Target, a PDZ domain-containing protein from Rodentolepis nana: MSRGSGNPLGSESTTPTASKQRLHRSASREDRKPSWKGWIRLVKPDPGDSFGIGLSKGLSSRGIYVSAIRPGSVADTSGLLQIYDRILKVNELSTRGRTCREVVAMIRRSSPVLDLFVHRRR

Starting minibinder, 64 residues: MREPIIAFRLPGGYRVTIYDDGWVYVTRRGRRIFRRRYSERRLRRLMRFLYRRYPGDQPLFNEA

Predicted complex (target, then binder):
């Protein structure tokens, strides 16, 4: 890991972020930083639409993370999902050991109701 | 070969491209001017910051 001696982008101040439901804090060591786990539910009104969730693998070798949220999608308008949430379960099925393609397929099969168990770190 | 996770278009012709191995590239008008590898924590913060301010490229990678 490089310490931030480089030329970072996006240093300009902007308007405050819209409020979202805050997570309860954890007291674990490296994980003393606030984190949250919980279920969220998305309901797609049109079966032809995607939920609008872009997924990617994480750097630490395990895990599928939200890398993007399509503006205007149910994932966006719900306000329930956040960039870099880790997807632990799709409905009742664990994502452990699965590829991004596999998790995409799991989510697509969940139409029109999708339950995600997510882990969110600050 | 690594895959890009997301790219952002910024004012002034800048583009930030983030790869799944943690490399972050900055180009201006197509010319690479900066690259650095980020830790997962810094990457998370960077992606959240950029996403709040700039649209990512479409279509989304691995969209569901």
């Amino acid at each position: 890991m490089s310490r931030g001696s480089g030329n970072p982008l996006g240093s300009e101040s902007t308007t405050p972020t819209a409020s979202k439901q805050r997570l309860h804090r954890s007291a674990s060591r490296e994980d003393r930083k606030p984190s949250w786990k919980g279920w969220i539910r998305l309901v797609k009104p049109d079966p032809g639409d995607s939920f609008g969730i872009g997924l990617s693998k994480g750097l630490s070798s395990r895990g599928i993370y939200v890398s993007a949220i399509r503006p205007g999608s149910v994932a966006d308008t719900s306000g329930l999902l956040q960039i870099y949430d880790r997807i632990l379960k799709v409905n009742e099925l664990s994502t452990r050991g699965r590829t991004c393609r596999e998790v995409v397929a799991m989510i697509r099969r969940s139409s029109p109701v999708l339950d995600l168990f997510v882990h969110r770190r600050r | 070969m690594r895959e890009p996770i997301i790219a952002f278009r910024l004012p002034g012709g800048y583009r930030v491209t983030i790869y799944d191995d943690g490399w972050v590239y900055v180009t201006r008008r197509g010319r690479r001017i900066f690259r650095r590898r980020y830790s997962e924590r810094r990457l998370r913060r960077l992606m959240r910051f950029l996403y709040r301010r700039y649209p990512g490229d479409q279509p989304l990678f691995n969209e569901a």

The binder's tail lay along target residues Ser50 to Leu55, ending beside Val104 and Ile107. Its helix covered a neighbouring target surface around Ser67, Ile83 and Tyr84. All structures and binding effects here were computed, not measured. Mutated residues are the binder's, and the incumbent is the best design so far, initially the starting one.

## Variant 1

The mutations were p.Glu40Ile, p.Gln58Gly and p.Phe61Leu. Glu40 had touched target Leu59 and hydrogen-bonded to Tyr84; the others made glancing contacts. A large predicted loss followed, with no reliable binding arrangement. Isoleucine's inability to form that hydrogen bond may have contributed.

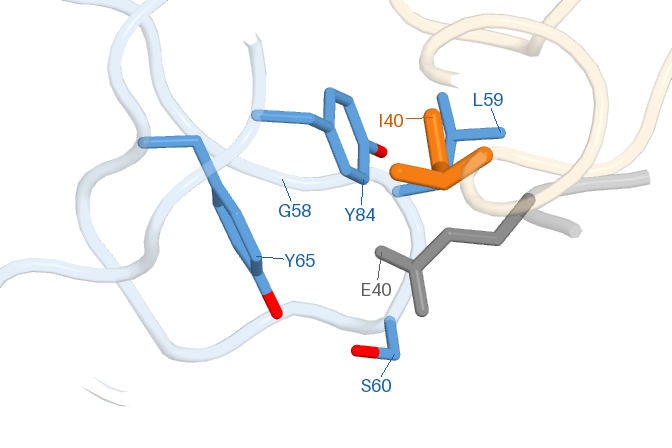
p.Glu40Ile overlaid on the earlier pose near Leu59 and Tyr84, with the old side chain gray, the new orange and target residues blue. Throughout, dashed lines are the polar contacts of just the one model drawn; the text follows the consensus of the predictions, so the two can differ.

## Variant 2

Alongside p.Val26Ala and p.Pro59Arg, at non-contacting positions, came p.Tyr51Phe. Tyr51 had touched target Ile69 and Ile83 and hydrogen-bonded to the Ile69 backbone. The set was predicted to weaken binding. Phe51 met target Ala68, Ile69 and Pro71 but lacked the hydroxyl, suggesting that a donor mattered here.

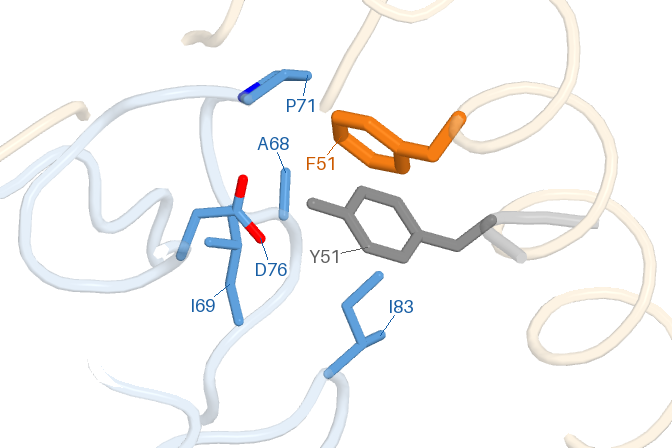
p.Tyr51Phe near target Ala68, Ile69, Pro71 and Ile83.

## Variant 3

This variant combined p.Val26Glu, p.Arg36Pro and p.Arg44Leu. Only Arg44 had engaged the target, lying against Tyr84 and bonding to the Arg122 backbone. The combination was expected to reduce affinity. The binder shifted, and Leu44 kept only the Tyr84 contact. Proline may also have disturbed the binder's strand.

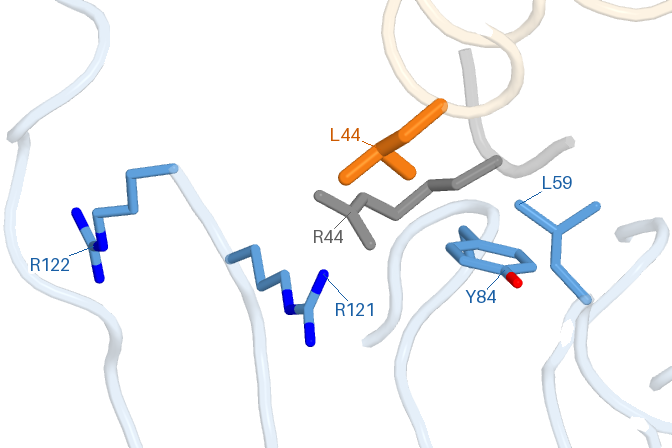
p.Arg44Leu near target Tyr84, Arg121 and Arg122.

## Variant 4

Here p.Glu40Leu and p.Arg42Met accompanied p.Ala64Gly. Glu40 had bonded to target Tyr84, and Arg42 had no lasting contact. Terminal Ala64 had made backbone hydrogen bonds to target Phe51 and Ile53 while touching Val104 and Ile107. The result was a large predicted loss, without a dependable pose. Removing alanine's methyl probably underfilled the pocket, though Glu40 was gone too.

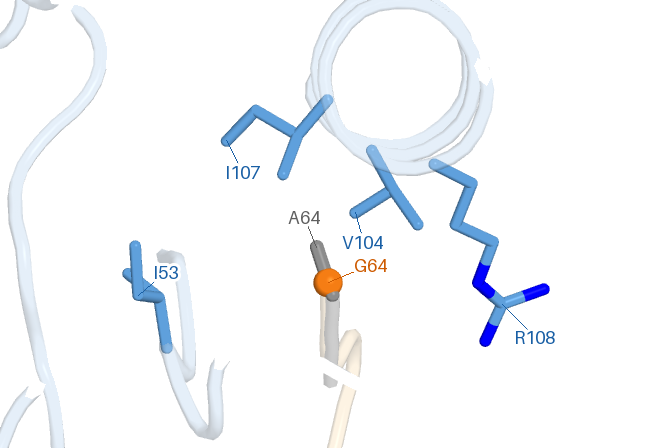
p.Ala64Gly near target Ile53, Val104 and Ile107.

## Variant 5

Three mutations with little prior contact, p.Gly22Ser, p.Arg42Glu and p.Pro59Ala, joined p.Glu63Met. Glu63 had hydrogen-bonded to target Ser50 and formed a salt bridge with Arg70. Together they were predicted to weaken binding. Met63 lay along target Gly52 to Gly54 and Arg70, but nonpolar contact apparently could not replace those two interactions.

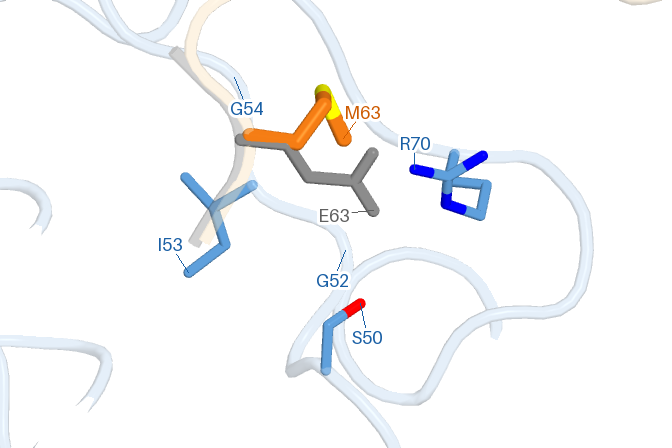
p.Glu63Met near target Ser50, Gly52 and Arg70.

## Variant 6

Next came p.Ser39Trp, p.Arg41Pro and p.Arg44Tyr. Ser39 had grazed target Leu59, Arg41 had sat near the like-charged Lys33, and Arg44 had contacted Tyr84 and Arg122. A predicted loss resulted, and the pose was uncertain. Any relief from charge repulsion was perhaps outweighed by losing Arg44.

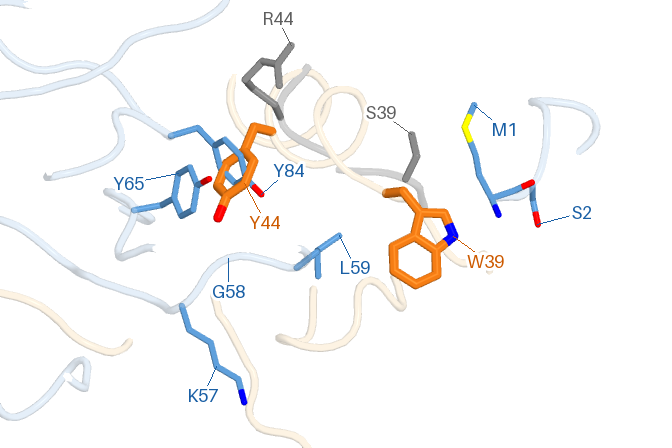
p.Arg44Tyr and p.Ser39Trp overlaid on the earlier pose near target Leu59, Tyr65 and Tyr84.

## Variant 7

The mutations were p.Ile6Val, p.Tyr51Trp and p.Phe61His. Ile6 had touched target Ala68, Tyr51 had met Ile69 and Ile83, and Phe61 had brushed Gly54 and Leu55. A large predicted gain made this the incumbent. Trp51 spanned target Ala68, Ile69 and Ile83, while Val6 and His61 made only light contact. The broader ring plausibly covered this hydrophobic patch better, although it was not tested alone.

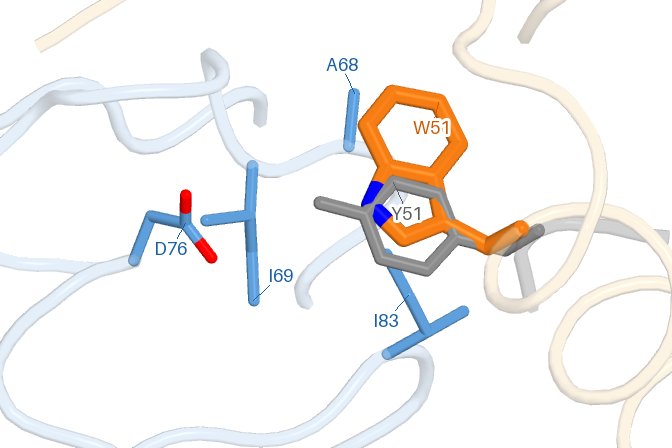
p.Tyr51Trp near target Ala68, Ile69 and Ile83.

## Variant 8

The incumbent received p.Ile33Val, p.Leu60Ile and p.His61Glu. Ile33 had no persistent contact, Leu60 had touched target Ala68 and Arg70, and His61 had skimmed Gly54 and Leu55. The set was expected to enhance affinity and was carried forward. Ile60 kept both contacts. Glu61 gained a backbone hydrogen bond with target Leu55, as binder Asp20 did with target Ser60, so better backbone pairing may have helped.

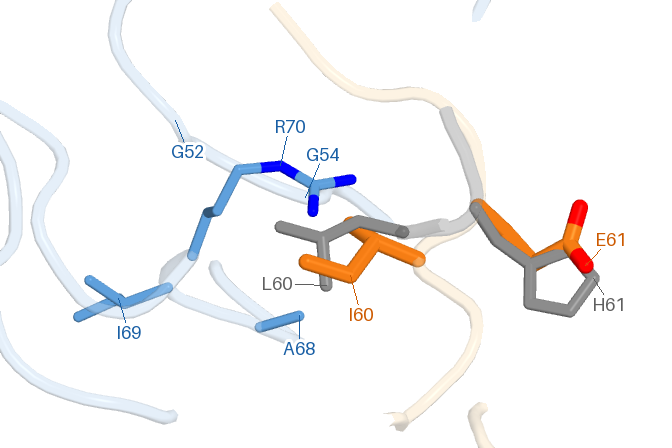
p.Leu60Ile and p.His61Glu near target Gly54, Ala68 and Arg70.

## Variant 9

This variant carried p.Arg41Tyr, p.Arg44Asn and p.Ala64Leu. Arg41 had no stable contact, Arg44 had engaged target Tyr84, Arg121 and Arg122, and Ala64 had occupied the terminal pocket. The predicted loss was large, and no convincing pose emerged. Asparagine may have been too short, or leucine too bulky.

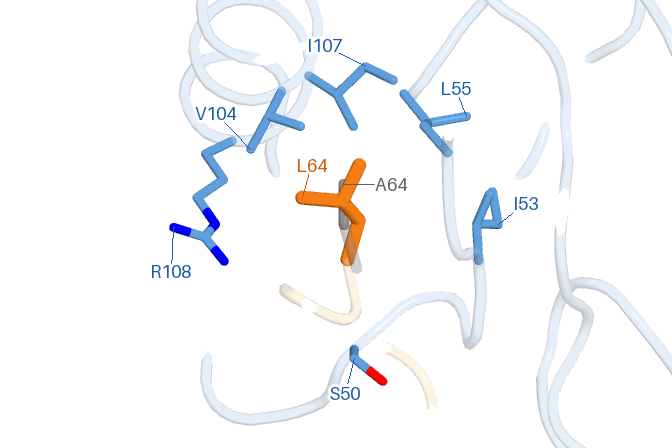
p.Ala64Leu near target Leu55, Val104 and Ile107.

## Variant 10

Here p.Ala64Leu came with p.Arg44Pro, p.Pro55Glu and p.Ile60Val. The old residues had touched, respectively, the target's terminal pocket, Tyr84 and Arg121, Pro71 lightly, and Ala68 and Arg70. The set was predicted to weaken binding greatly. In a shifted pose, Leu64 added contacts with target Leu55 and Arg108, so it could fit. However, Val60 lost target Arg70, and Pro44 touched only Gln82, possibly distorting the binder's helix.

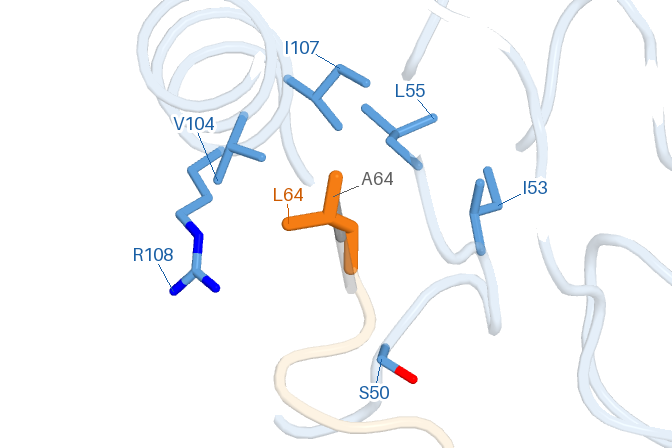
p.Ala64Leu near target Leu55, Val104, Ile107 and Arg108.

## Variant 11

The mutations were p.Asp20Arg, p.Arg44Trp and p.Met47Gln. Asp20 had paired with the target's Ser60 backbone, Arg44 had engaged Tyr84 and Arg121, and Met47 had rested against Ser67, Ile83 and Tyr84. They were expected to reduce affinity sharply. The binder moved, Arg20 lost the pairing, and Trp44 took up methionine's former contacts. Polar Gln47 made little contact and probably suited this patch poorly.

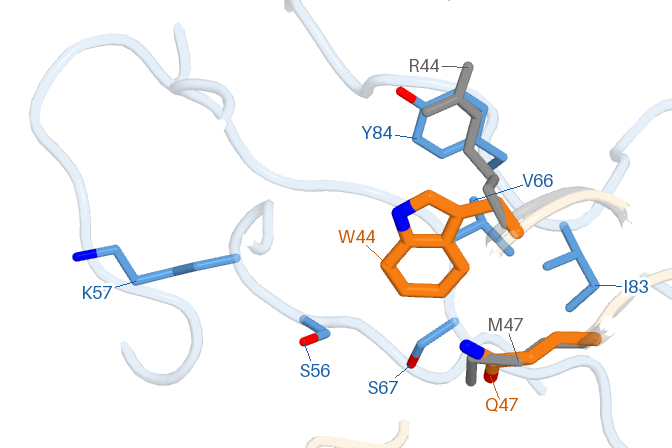
p.Arg44Trp and p.Met47Gln near target Ser67, Ile83 and Tyr84, with the old binder overlaid on the new pose.

## Variant 12

Next were p.Asp20His, p.Leu43Met and p.Arg48Gln. Asp20 had bonded to target Ser60, Leu43 had touched Leu59, and Arg48 had hydrogen-bonded to Gln82 and the Ile83 and Arg121 backbones. A large predicted loss followed. Met43 kept its contact, but His20 lost its bond and Gln48 held only target Ile83. Glutamine likely lacked arginine's reach and multiple donors.

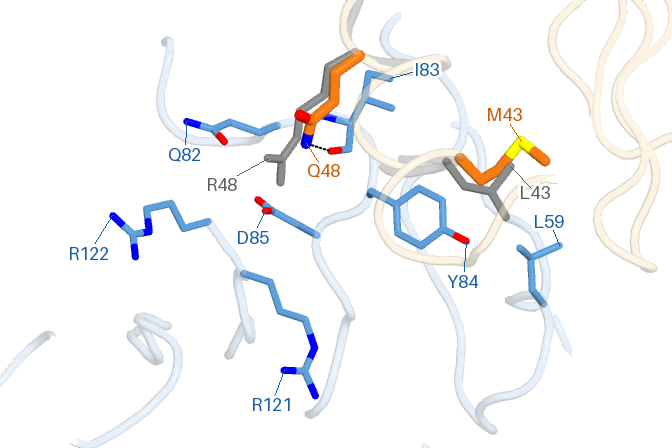
p.Arg48Gln and p.Leu43Met near target Leu59, Gln82, Ile83 and Arg121.

## Variant 13

This variant combined p.Gly22Asp, p.Glu40Arg and p.Ala64Leu. Gly22 had grazed target Leu59, Glu40 had bonded to Tyr84, and Ala64 had touched Val104 and Ile107. Binding was predicted to weaken greatly, with no trustworthy pose. Reversing the charge at position 40, near a basic part of the target, was one possible cause.

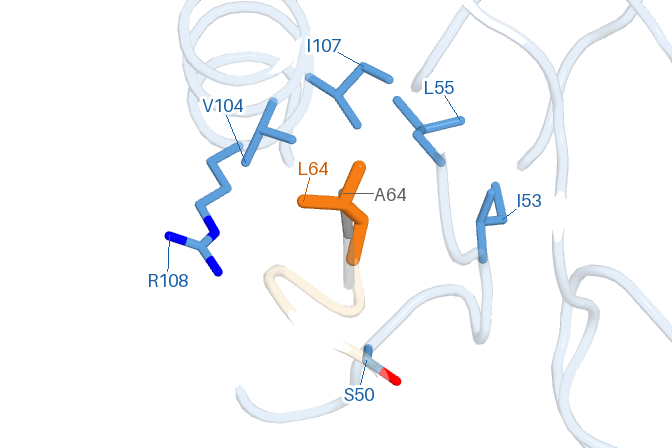
p.Ala64Leu near target Ile53, Val104 and Ile107.

## Variant 14

Two mutations at non-contacting positions, p.Phe8Tyr and p.Arg42Glu, joined p.Met47Leu and p.Glu61Leu. Met47 had touched target Ser67, Ile83 and Tyr84, and Glu61 had paired with the Leu55 backbone. The outcome was a predicted loss. Leu61 kept the pairing and Tyr8 found no partner. Leu47 lost target Ser67, perhaps because branched leucine reached less far.

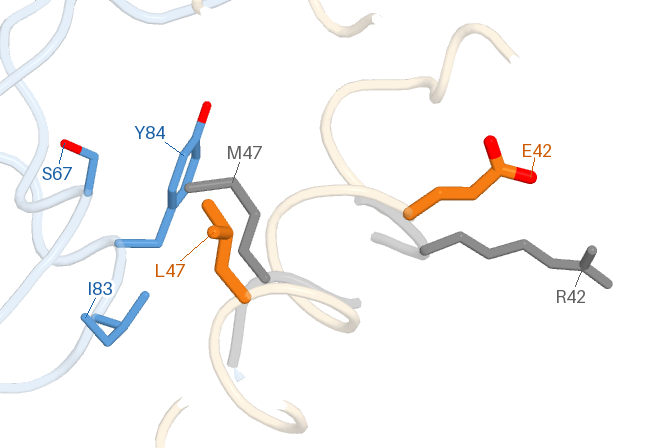
p.Met47Leu and p.Arg42Glu with target Ser67, Ile83 and Tyr84.

## Variant 15

The mutations were p.Ile5Arg, p.Trp51Leu and p.Glu63Met. Ile5 had brushed target Ser56 to Leu59. Trp51 had covered target Ala68, Ile69 and Ile83, by now also bonding to the Ile69 backbone, and Glu63 had held Ser50 and Arg70. Affinity was expected to fall steeply, and the binder's placement was unresolved. Removing both the ring and the salt bridge probably cost two anchors.

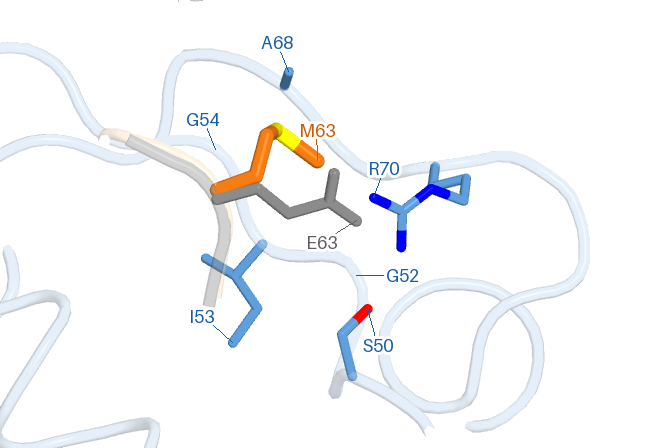
p.Glu63Met near target Ser50, Gly52 and Arg70.

## Variant 16

Here p.Arg2Pro, p.Phe8Tyr, p.Val26Tyr and p.Gly56Asp replaced residues with no lasting target contact. The set was predicted to strengthen binding and became the incumbent. Tyr8 hydrogen-bonded to the target's Ser67 backbone and Asp56 brushed Pro71, while binder Glu61 lost its backbone pairing. The hydroxyl may have helped, though it had made no such bond in variant 14.

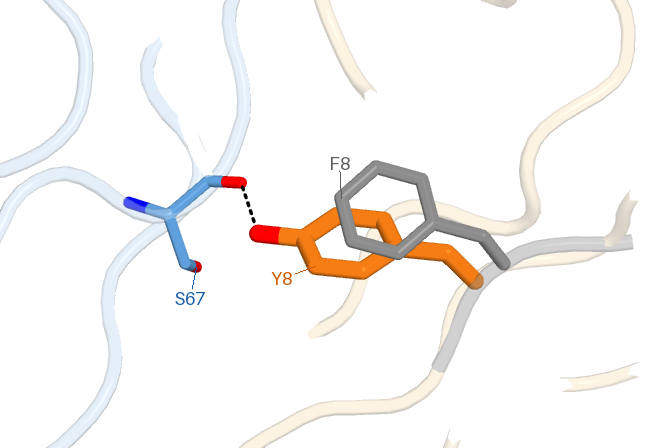
p.Phe8Tyr near target Ser67.

## Variant 17

This variant carried p.Gly22Met, p.Pro55Trp and p.Ala64Asn. Gly22 and Pro55 had skimmed target Leu59 and Pro71, respectively, and Ala64 had sat in the terminal pocket. The predicted loss was large. The pose shifted, and although Met22 and Trp55 made fuller contact, Asn64 lost target Phe51 and Val104. A polar amide probably suited the hydrophobic pocket badly.

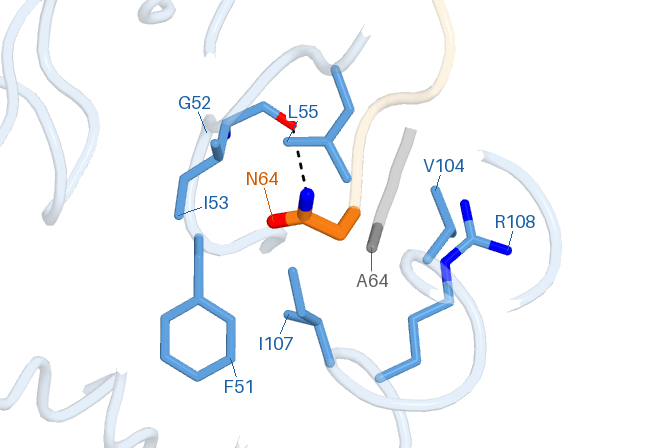
p.Ala64Asn near target Phe51, Ile53, Val104 and Ile107.

## Variant 18

The mutations were p.Arg44Tyr, p.Arg48Val and p.Asp56Arg. Arg44 had touched target Tyr84 and Arg121, Arg48 had bonded to the Ile83 and Arg121 backbones, and Asp56 had grazed Pro71. They were expected to reduce affinity greatly. The binder shifted, with Tyr44 keeping its neighbours and Arg56 bonding to target Ser67. Val48 could not replace arginine's hydrogen bonds, a likely cost.

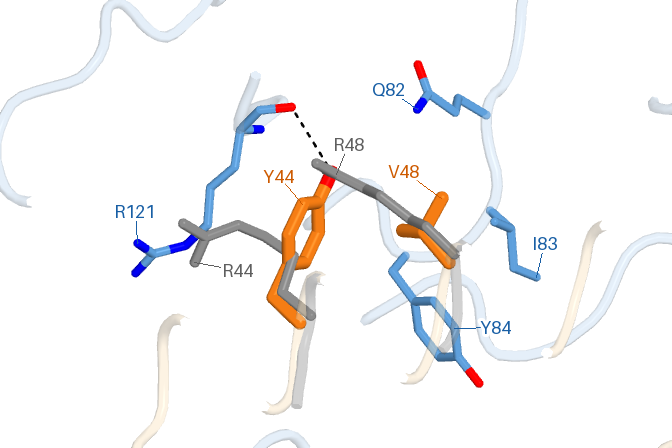
p.Arg44Tyr and p.Arg48Val near target Ile83, Tyr84 and Arg121, with the old binder overlaid on the new pose.

## The final design

Variant 16, which included the mutations of variants 7 and 8, was best overall, with a confidently modelled interface and a large predicted gain over the start.

Final sequence: MPEPIVAYRLPGGYRVTIYDDGWVYYTRRGRRVFRRRYSERRLRRLMRFLWRRYPDDQPIENEA

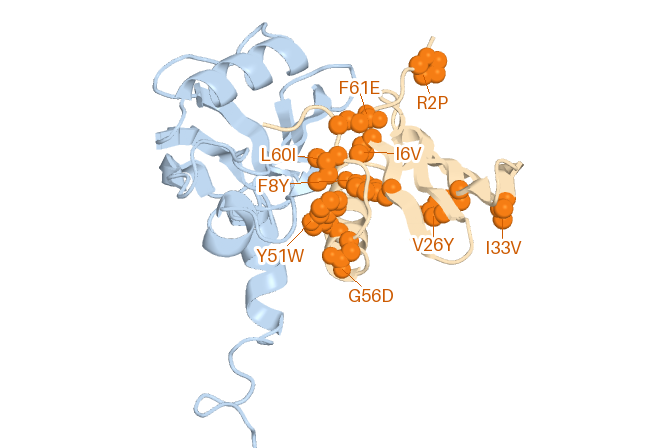
The final complex, with the target pale blue, the binder pale orange and side chains differing from the start as orange spheres.

## What the target wanted

Because mutations always came in groups, these preferences are inferences. In the binder's tail, the predictions favored Ala64 against target Val104 and Ile107, acidic Glu63 for Ser50 and Arg70, and Ile60 against Ala68. Binder Asn62 and Ala64 supplied backbone pairing with the target.

On the binder's helix, they favored Trp51, a broad ring with a donor, over target Ile69, and flexible, nonpolar Met47 against Ser67, Ile83 and Tyr84. They also favored Glu40 bonding to target Tyr84, and long, donor-rich Arg44 and Arg48 reaching toward Arg121. Away from the helix, binder Asp20 and Tyr8 added bonds to the target's backbone.

The predictions argued against glycine or asparagine at binder position 64, where leucine also appeared only in losing variants. They likewise disfavored removing the acids at positions 20, 40 and 63, replacing Arg44, Met47 or Arg48, and putting a smaller side chain without a donor at position 51.